The two sequences below are a small sulfur carrier protein and the antibody variable domains modelled against it.

Target, the sulfur carrier protein ThiS from Bacteroidota: MKIILNNREEVFEQDKITVNQLLELKSFSFKMLVIKLNGQLIKKTDYDTTFVQDGDDLMVLHLISGG

Starting antibody, heavy chain (HC) then light chain (LC): VH: QVQLQESGPGLVKPSETLSLTCTVSGGSVSDEYSAWGWIRQPPGKGLEWIGSILYDGQKNYNPSLKSRVTISVDTSKNQFSLKMNSMTAADTAVYYCARIYFVIHEEHPGRLIVYIDYWGQGTLVTVSS VL: QSALTQPPSVSGAPGQRVAISCTGSSANVGRFDGFHWYQQLPRTAPKLLIYGNSKRASGVPDRFSGSQSGTSASLVITGLQPEDEADYFCQSGDEITDSRVFGTGTKVTVL

Co-folded model of the target and the binder:
Amino acid sequence: MKIILNNREEVFEQDKITVNQLLELKSFSFKMLVIKLNGQLIKKTDYDTTFVQDGDDLMVLHLISGG
Amino acid sequence: QVQLQESGPGLVKPSETLSLTCTVSGGSVSDEYSAWGWIRQPPGKGLEWIGSILYDGQKNYNPSLKSRVTISVDTSKNQFSLKMNSMTAADTAVYYCARIYFVIHEEHPGRLIVYIDYWGQGTLVTVSS
Amino acid sequence: QSALTQPPSVSGAPGQRVAISCTGSSANVGRFDGFHWYQQLPRTAPKLLIYGNSKRASGVPDRFSGSQSGTSASLVITGLQPEDEADYFCQSGDEITDSRVFGTGTKVTVL
Repeated sequence: MKIILNNREEVFEQDKITVNQLLELKSFSFKMLVIKLNGQLIKKTDYDTTFVQDGDDLMVLHLISGG
Repeated sequence: QVQLQESGPGLVKPSETLSLTCTVSGGSVSDEYSAWGWIRQPPGKGLEWIGSILYDGQKNYNPSLKSRVTISVDTSKNQFSLKMNSMTAADTAVYYCARIYFVIHEEHPGRLIVYIDYWGQGTLVTVSS
Repeated sequence: QSALTQPPSVSGAPGQRVAISCTGSSANVGRFDGFHWYQQLPRTAPKLLIYGNSKRASGVPDRFSGSQSGTSASLVITGLQPEDEADYFCQSGDEITDSRVFGTGTKVTVL
């Protein structure tokens, strides 16, 4: 699949993966994240059930501790 | 305008649990670009961050306090709360609730600018010895 | 927990310029988050003054300005007024400890 990740084009071998699978593939290890998929905020409890696929616009924002 | 007001007991005995509540008006504890936090200030001293809770229930605590702190949200009352176990005289302070706001960083992809834009008036908590 | 180092006090006469430094102990403090400044008037809660190094909060006079250089930040007050007598705290995030840190605080005295 081809997506926009943090305003840059990114290509993955997989056609469809969960948000958590994408975080693992990118080695995003930050403790707290704010995630927007196609302009919508995704709750952390939904990371395993929310899919990213071809043409999606994903923002993975690092939230430093304290909010 | 968002307004924050702390409530709870002003006096706590050593070894007991502090319980504070912050009531939010002019805004919602469910706001997507906000986290809700607690800060304390011993009399005549500096500010110490305690912790915060994000819109989706993610929590972050000061590592030195983490073992005795719990922050929670009650969306039906538009409130968030602090519980701190095992209080000692060193915990005597003014306790502030706060709204923490974040904005997408324009120059650093994937980063946020994170700051406190509203503070409560503060409530003095004294741990009697 | 790490703190940002500030001078304990600075003073100036009305109309003068004062500057308050805020220095991190690590290169990772304030690198992306920037530095934020809070004013605490006597016996009141802190309020936001500057965020993101240099952006003034609503209603803050333009005689207050902020900047960052490396792991250090500066708050400058020009045209010092008697009502500026307060404690000033910087704040930023530390990406290594994943925590929010406050400066040690600076008392501004207007002579």

Every structure and every binding outcome described here came from computational prediction; nothing was measured in the laboratory. Residues were numbered sequentially along each chain, not by an antibody scheme. ThiS carries sulfur for thiamine synthesis on its C-terminal Gly-Gly, and the modelled site included that tail.

The site combined a greasy strand surface (Val34, Leu61, Leu63) with the loop residues Met32 and Leu41, lysines at 31, 36, 43 and 44, and the flexible tail from Ile64 to Gly67. In the starting model, HC CDR-H2 covered Met32, Leu41 and Lys44, CDR-H3 lay over Val34, Leu61 and Leu63, and LC CDR-L3 met Lys31 and the tail. This antibody was the first baseline.

The first mutant combined HC R111S in CDR-H3, LC D33I in CDR-L1 and LC S99R in CDR-L3. It scored below the baseline, which was retained. HC Arg111 had hydrogen-bonded to target His62, while LC Asp33 and LC Ser99 had only brushed Ile64 and Ser65. No dependable placement was predicted for the replacements. Serine is probably too short to replace arginine's reach to His62, but the three mutations were not separated.

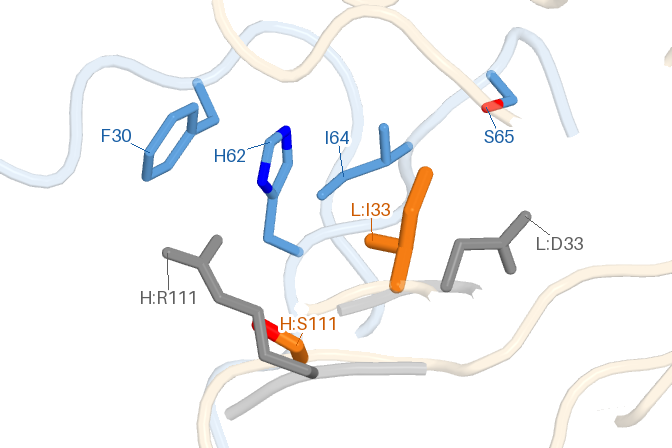
HC R111S and LC D33I near target residues Phe30, His62, Ile64 and Ser65, with the old side chain in gray, the new one in orange and the target in blue. Throughout, dashed lines are the polar contacts of just the one model drawn; some don't hold up in repeat predictions, and the text doesn't count them.

The next mutant carried HC L54P in CDR-H2. The modelled interface deteriorated, and the baseline stood. HC Leu54 had sat against target Met32 and Leu63; the proline could not be placed with confidence. A likely reason is that proline offers less flexible nonpolar bulk to these two side chains.

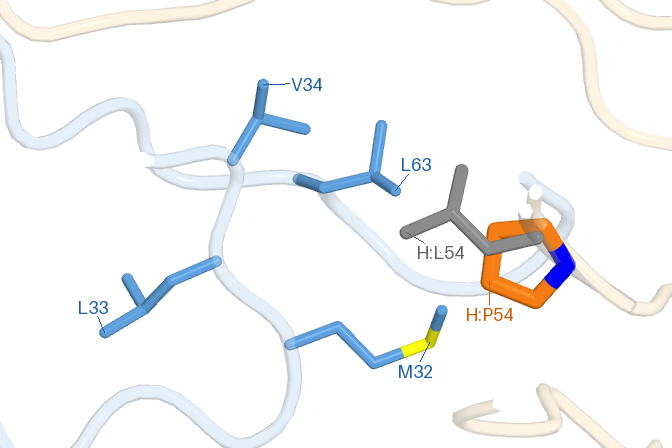
HC L54P, laid onto the earlier design's pose, beside target residues Met32, Leu33, Val34 and Leu63.

HC Q58W, also in CDR-H2, was tested alone. This mutant scored below the baseline and was not kept. The HC Gln58 side chain had hydrogen-bonded to the backbone of target Leu33 and rested on Lys44. Tryptophan is much bulkier and lacks the amide group, which may have cost that polar contact, although its own position was uncertain.

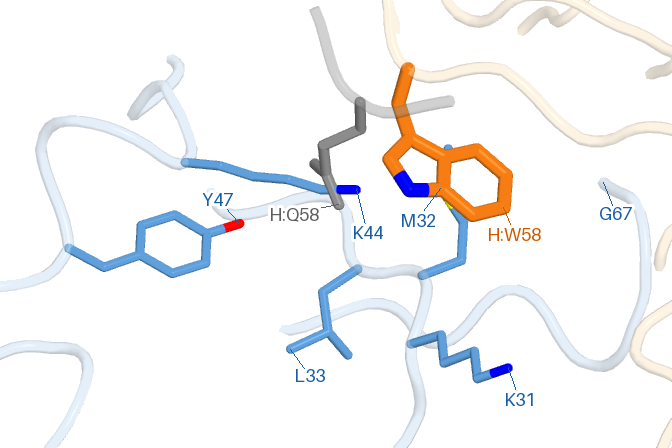
HC Q58W beside target residues Lys31, Met32, Leu33, Lys44, Tyr47 and Gly67.

In CDR-L3, the mutation LC G93A added a single methyl group. The modelled interface improved, and the mutant became the baseline. LC Gly93 had made only marginal contact with target Ile64; LC Ala93 packed against it, plausibly because the methyl group gave this nonpolar residue something to touch. Elsewhere, HC Ser52 gained a hydrogen bond to Ser65, while HC Ala35 lost its contact with Gly67.

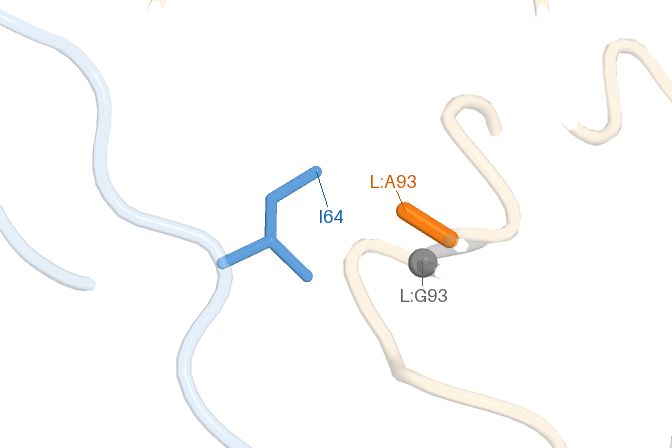
LC G93A beside target residue Ile64.

HC A35S in CDR-H1, Y55S in CDR-H2 and V114T in CDR-H3 were then combined. The mutant scored far below the baseline and was dropped. HC Tyr55 had covered target Leu41 and hydrogen-bonded to the backbone of Ile42; HC Val114 had touched Leu63, and HC Ala35 had no steady contact. None of the new side chains was placed reliably. Losing the large aromatic ring at position 55 could account for much of the drop, but the mutations were not tested singly.

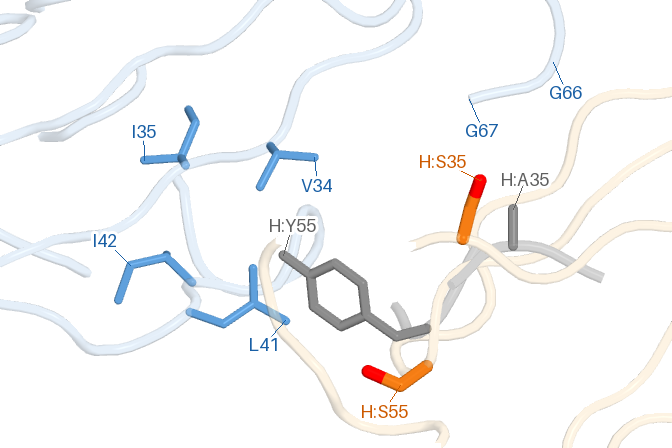
HC Y55S and HC A35S near target residues Val34, Ile35, Leu41, Ile42, Gly66 and Gly67.

Another triple mutant joined HC N60H in CDR-H2, HC L112F in CDR-H3 and LC R100I in CDR-L3. Its modelled interface deteriorated greatly, so the baseline was unchanged. HC Asn60 had lain against target Met32, HC Leu112 between Leu61 and Leu63, and LC Arg100 along Ile64, Ser65 and Gly66, with a hydrogen bond to the backbone of Ile64. Phenylalanine may be too large for the space leucine filled, but with no trustworthy pose the loss cannot be assigned to one position.

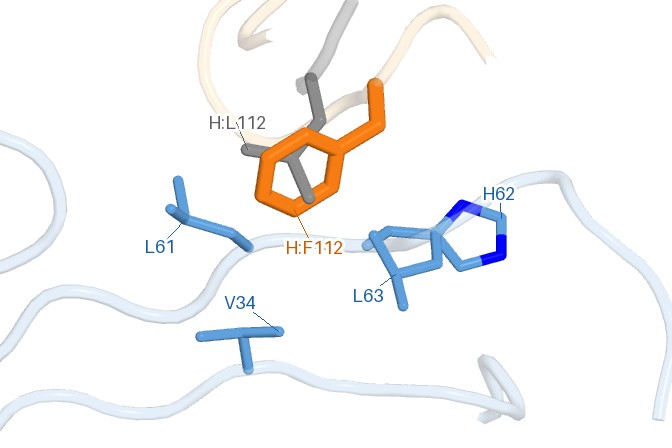
HC L112F beside target residues Val34, Leu61, His62 and Leu63.

HC H105D in CDR-H3 was paired with LC D98E/R100S in CDR-L3. This mutant scored above the baseline and replaced it. HC position 105 had no steady target contact before or after. LC Glu98 kept the contact with target Lys31 and the hydrogen bond to His62, and its side chain added one to the backbone of Lys31. LC Ser100 exchanged arginine's contacts with residues 64 to 66 for a hydrogen bond to the backbone of Gly67. The acidic side chain beside Lys31 suits that residue's positive charge, though the gain belongs to the three mutations jointly.

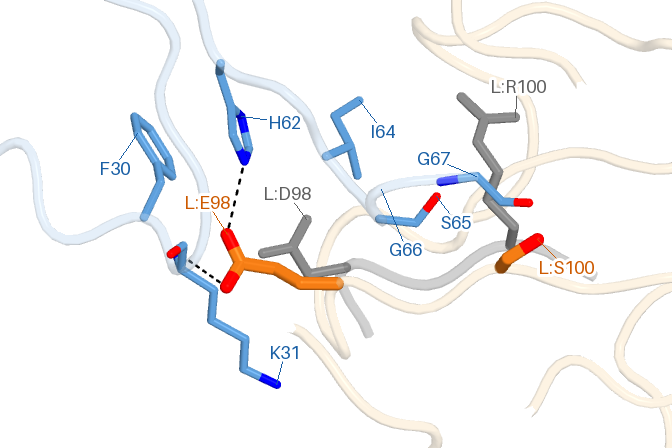
LC D98E and LC R100S near target residues Phe30, Lys31, His62, Ile64, Ser65, Gly66 and Gly67.

HC V114S changed one CDR-H3 residue facing the tail. The modelled interface improved again, and the mutant was carried forward. HC Val114 had packed on target Leu63 and Gly66; HC Ser114 touched residues 63 and 65 to 67 only lightly. Meanwhile HC Leu54 regained Leu63 and HC Asn60 reached Lys31. The smaller side chain may have let neighbouring residues settle closer, but the local contacts alone do not explain the gain.

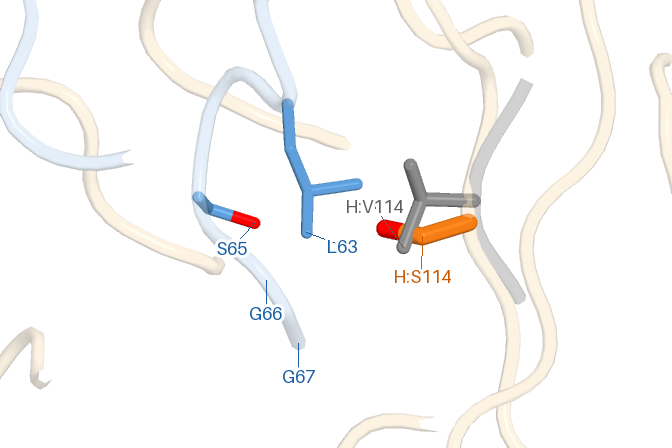
HC V114S beside target residues Leu63, Ser65, Gly66 and Gly67.

HC position 111 was revisited with R111Q. The score was essentially level with the baseline, which was kept. In this baseline HC Arg111 no longer held a steady hydrogen bond to target His62 and only grazed Leu61, His62 and Ile64; glutamine grazed His62 and Ile64. With so little contact at stake, the flat result is unsurprising.

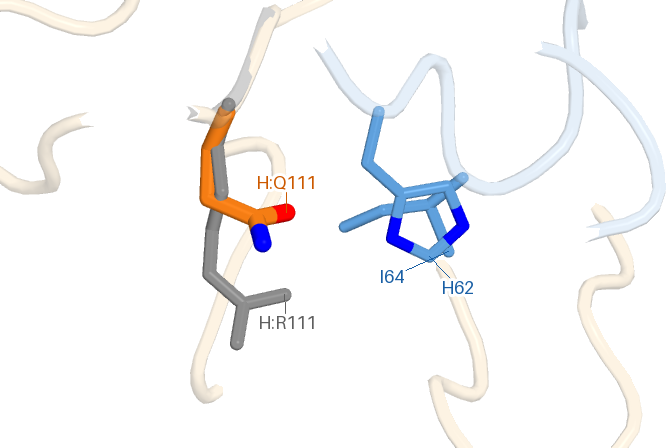
HC R111Q beside target residues His62 and Ile64.

HC F102I and S114Y, both in CDR-H3, were combined with LC S100A in CDR-L3. The mutant scored far below the baseline and was rejected. HC Phe102 had covered target Val34 and Leu63, HC Ser114 had lightly met the tail, and LC Ser100 had rested on Gly67. The replacements had no reliable modelled positions. Isoleucine lacks the breadth of an aromatic ring and tyrosine is far larger than serine, so either change might have contributed; the test did not distinguish them.

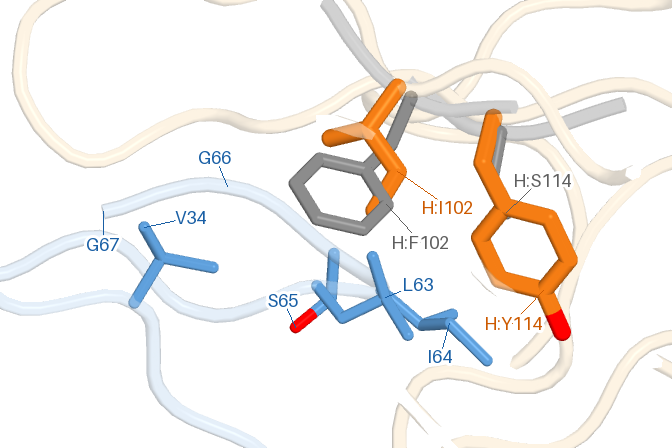
HC S114Y and HC F102I near target residues Val34, Leu63, Ile64, Ser65, Gly66 and Gly67.

HC L54N put a polar residue at the CDR-H2 position tested earlier with proline. The modelled interface deteriorated greatly, and the baseline remained. HC Leu54 had packed on target Met32 and Leu63, whereas HC Asn54 made no steady contact. The neighbouring HC Gln58 also lost its hydrogen bond to the backbone of Leu33 and its contact with Lys44. A polar amide is probably a poor partner for two nonpolar side chains.

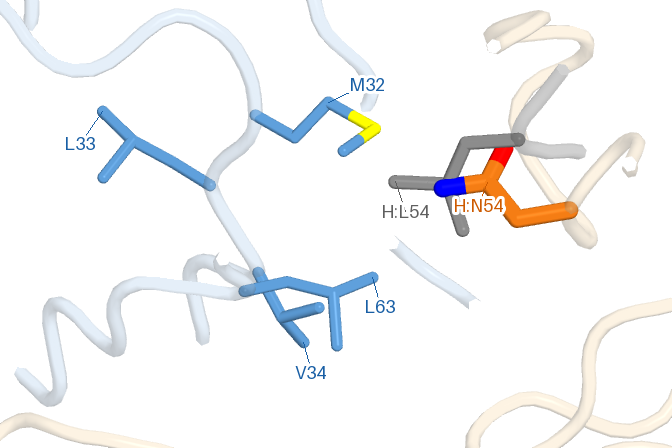
HC L54N beside target residues Met32, Leu33, Val34 and Leu63.

A further mutant combined HC Y55Q in CDR-H2, HC R111Q in CDR-H3 and LC G34N in CDR-L1. It scored far below the baseline and was not adopted. HC Gln55 still touched target Leu41, LC Asn34 newly met Ile64, and HC Glu32 traded Leu41 for a salt bridge with Lys36. HC Asp56, however, lost its hydrogen bond to the backbone of Lys44. Because R111Q alone had been neutral, suspicion falls on Y55Q, G34N or the combination; the added contacts did not offset the loss.

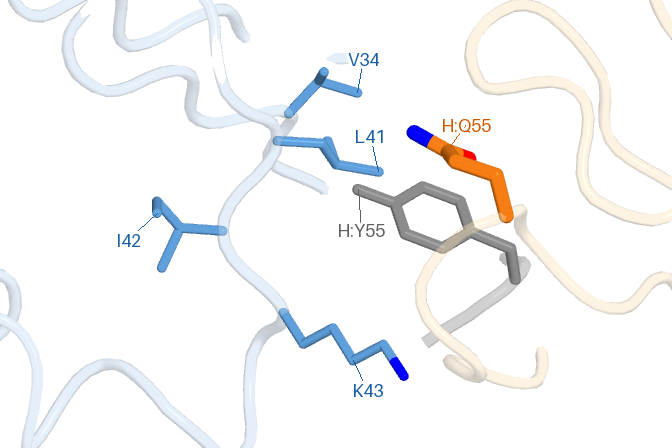
HC Y55Q near target residues Val34, Leu41, Ile42 and Lys43.

HC I100R was a single CDR-H3 mutation over the tail. The modelled interface deteriorated greatly, leaving the baseline in place. HC Ile100 had packed on target Gly66 and Gly67; HC Arg100 kept Gly67 and hydrogen-bonded to its backbone. Yet HC Phe102 lost Val34, and HC Asn60 lost its hydrogen bond to the backbone of Ser65. A long, charged side chain probably fits this position less well than a compact nonpolar one.

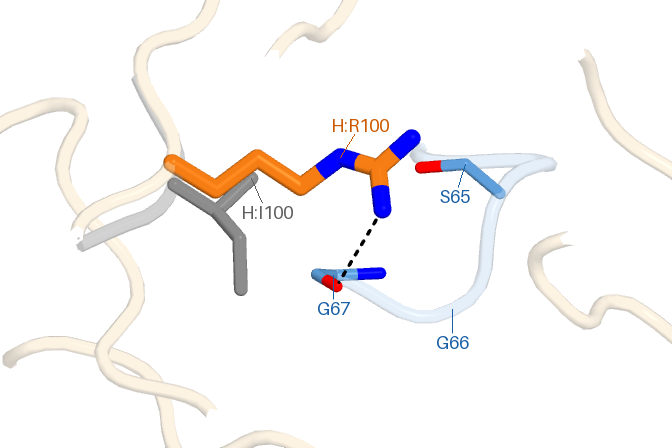
HC I100R beside target residues Ser65, Gly66 and Gly67.

HC S52H in CDR-H2 was joined to I100H and F102M in CDR-H3. This mutant also scored far below the baseline and was set aside. HC His52 kept the hydrogen bond to the backbone of target Gly66, and HC His100 formed new ones to the backbone of Gly66 and Gly67. HC Met102 held Leu63 but lost Val34, while HC Leu54 lost Leu63. Methionine lacks the flat aromatic face of phenylalanine, a possible factor, but the three effects remain tangled.

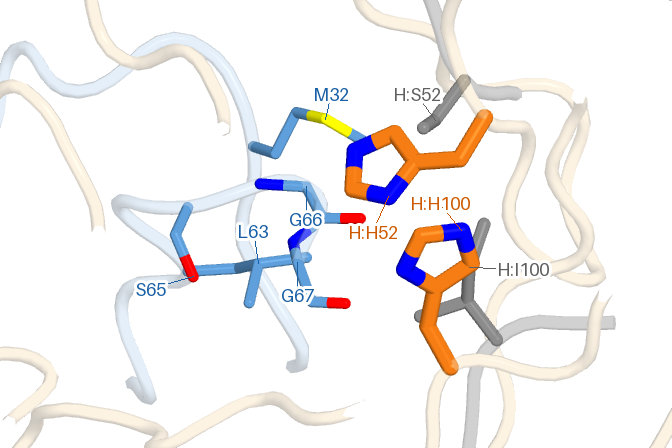
HC S52H and HC I100H near target residues Met32, Leu63, Ser65, Gly66 and Gly67.

HC K59T altered a CDR-H2 residue at the margin of the site. The score was indistinguishable from the baseline's, and the baseline was kept. HC Lys59 had made slight contact with target Lys31 and Met32; HC Thr59 kept only a trace of contact with Met32. The lysine evidently contributed little to the prediction.

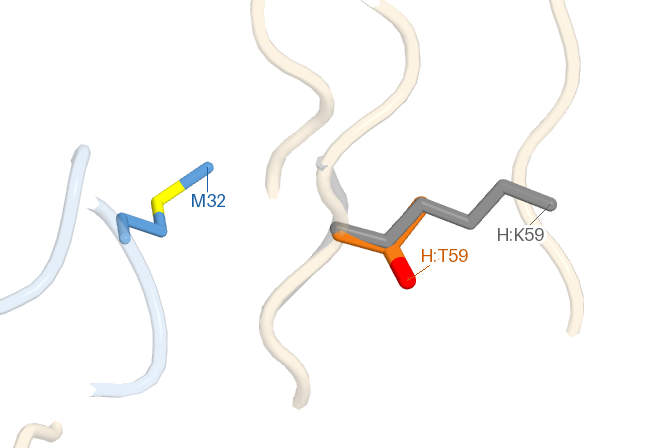
HC K59T beside target residue Met32.

The overall best was therefore the V114S mutant, which carried HC H105D/V114S and LC G93A/D98E/R100S and was predicted to be far better than the starting antibody: VH: QVQLQESGPGLVKPSETLSLTCTVSGGSVSDEYSAWGWIRQPPGKGLEWIGSILYDGQKNYNPSLKSRVTISVDTSKNQFSLKMNSMTAADTAVYYCARIYFVIDEEHPGRLISYIDYWGQGTLVTVSS VL: QSALTQPPSVSGAPGQRVAISCTGSSANVGRFDGFHWYQQLPRTAPKLLIYGNSKRASGVPDRFSGSQSGTSASLVITGLQPEDEADYFCQSADEITESSVFGTGTKVTVL

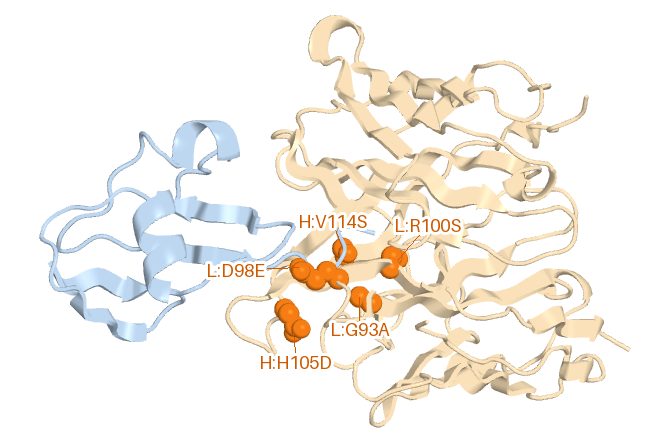
The whole final complex, with the target in pale blue, the binder in pale orange, and the side chains that differ from the start as orange spheres.

For this target, the predictions favored a nonpolar heavy-chain core. HC position 54 called for leucine against Met32 and Leu63, since proline and asparagine each scored lower alone. HC position 100 favored isoleucine beside the terminal glycines: arginine alone was much worse, and histidine failed in company. Phenylalanine at 102, tyrosine at 55 and leucine at 112 also looked worth keeping, though their replacements were tested only in combinations.

Around that core, glutamine at HC position 58 suited the backbone of Leu33 better than tryptophan did. Near the tail, small residues were favored: alanine at LC 93 helped alone, as did serine in place of valine at HC 114, where threonine and tyrosine appeared only in failed combinations. Glutamate at LC 98, near Lys31 and His62, and serine at LC 100 came with a joint gain, so their separate value is unknown. HC positions 59 and 111 tolerated threonine and glutamine, respectively. The changes to avoid were polar or charged replacements in the nonpolar core and bulk at HC 58; new hydrogen bonds to the tail did not make up for a disturbed core.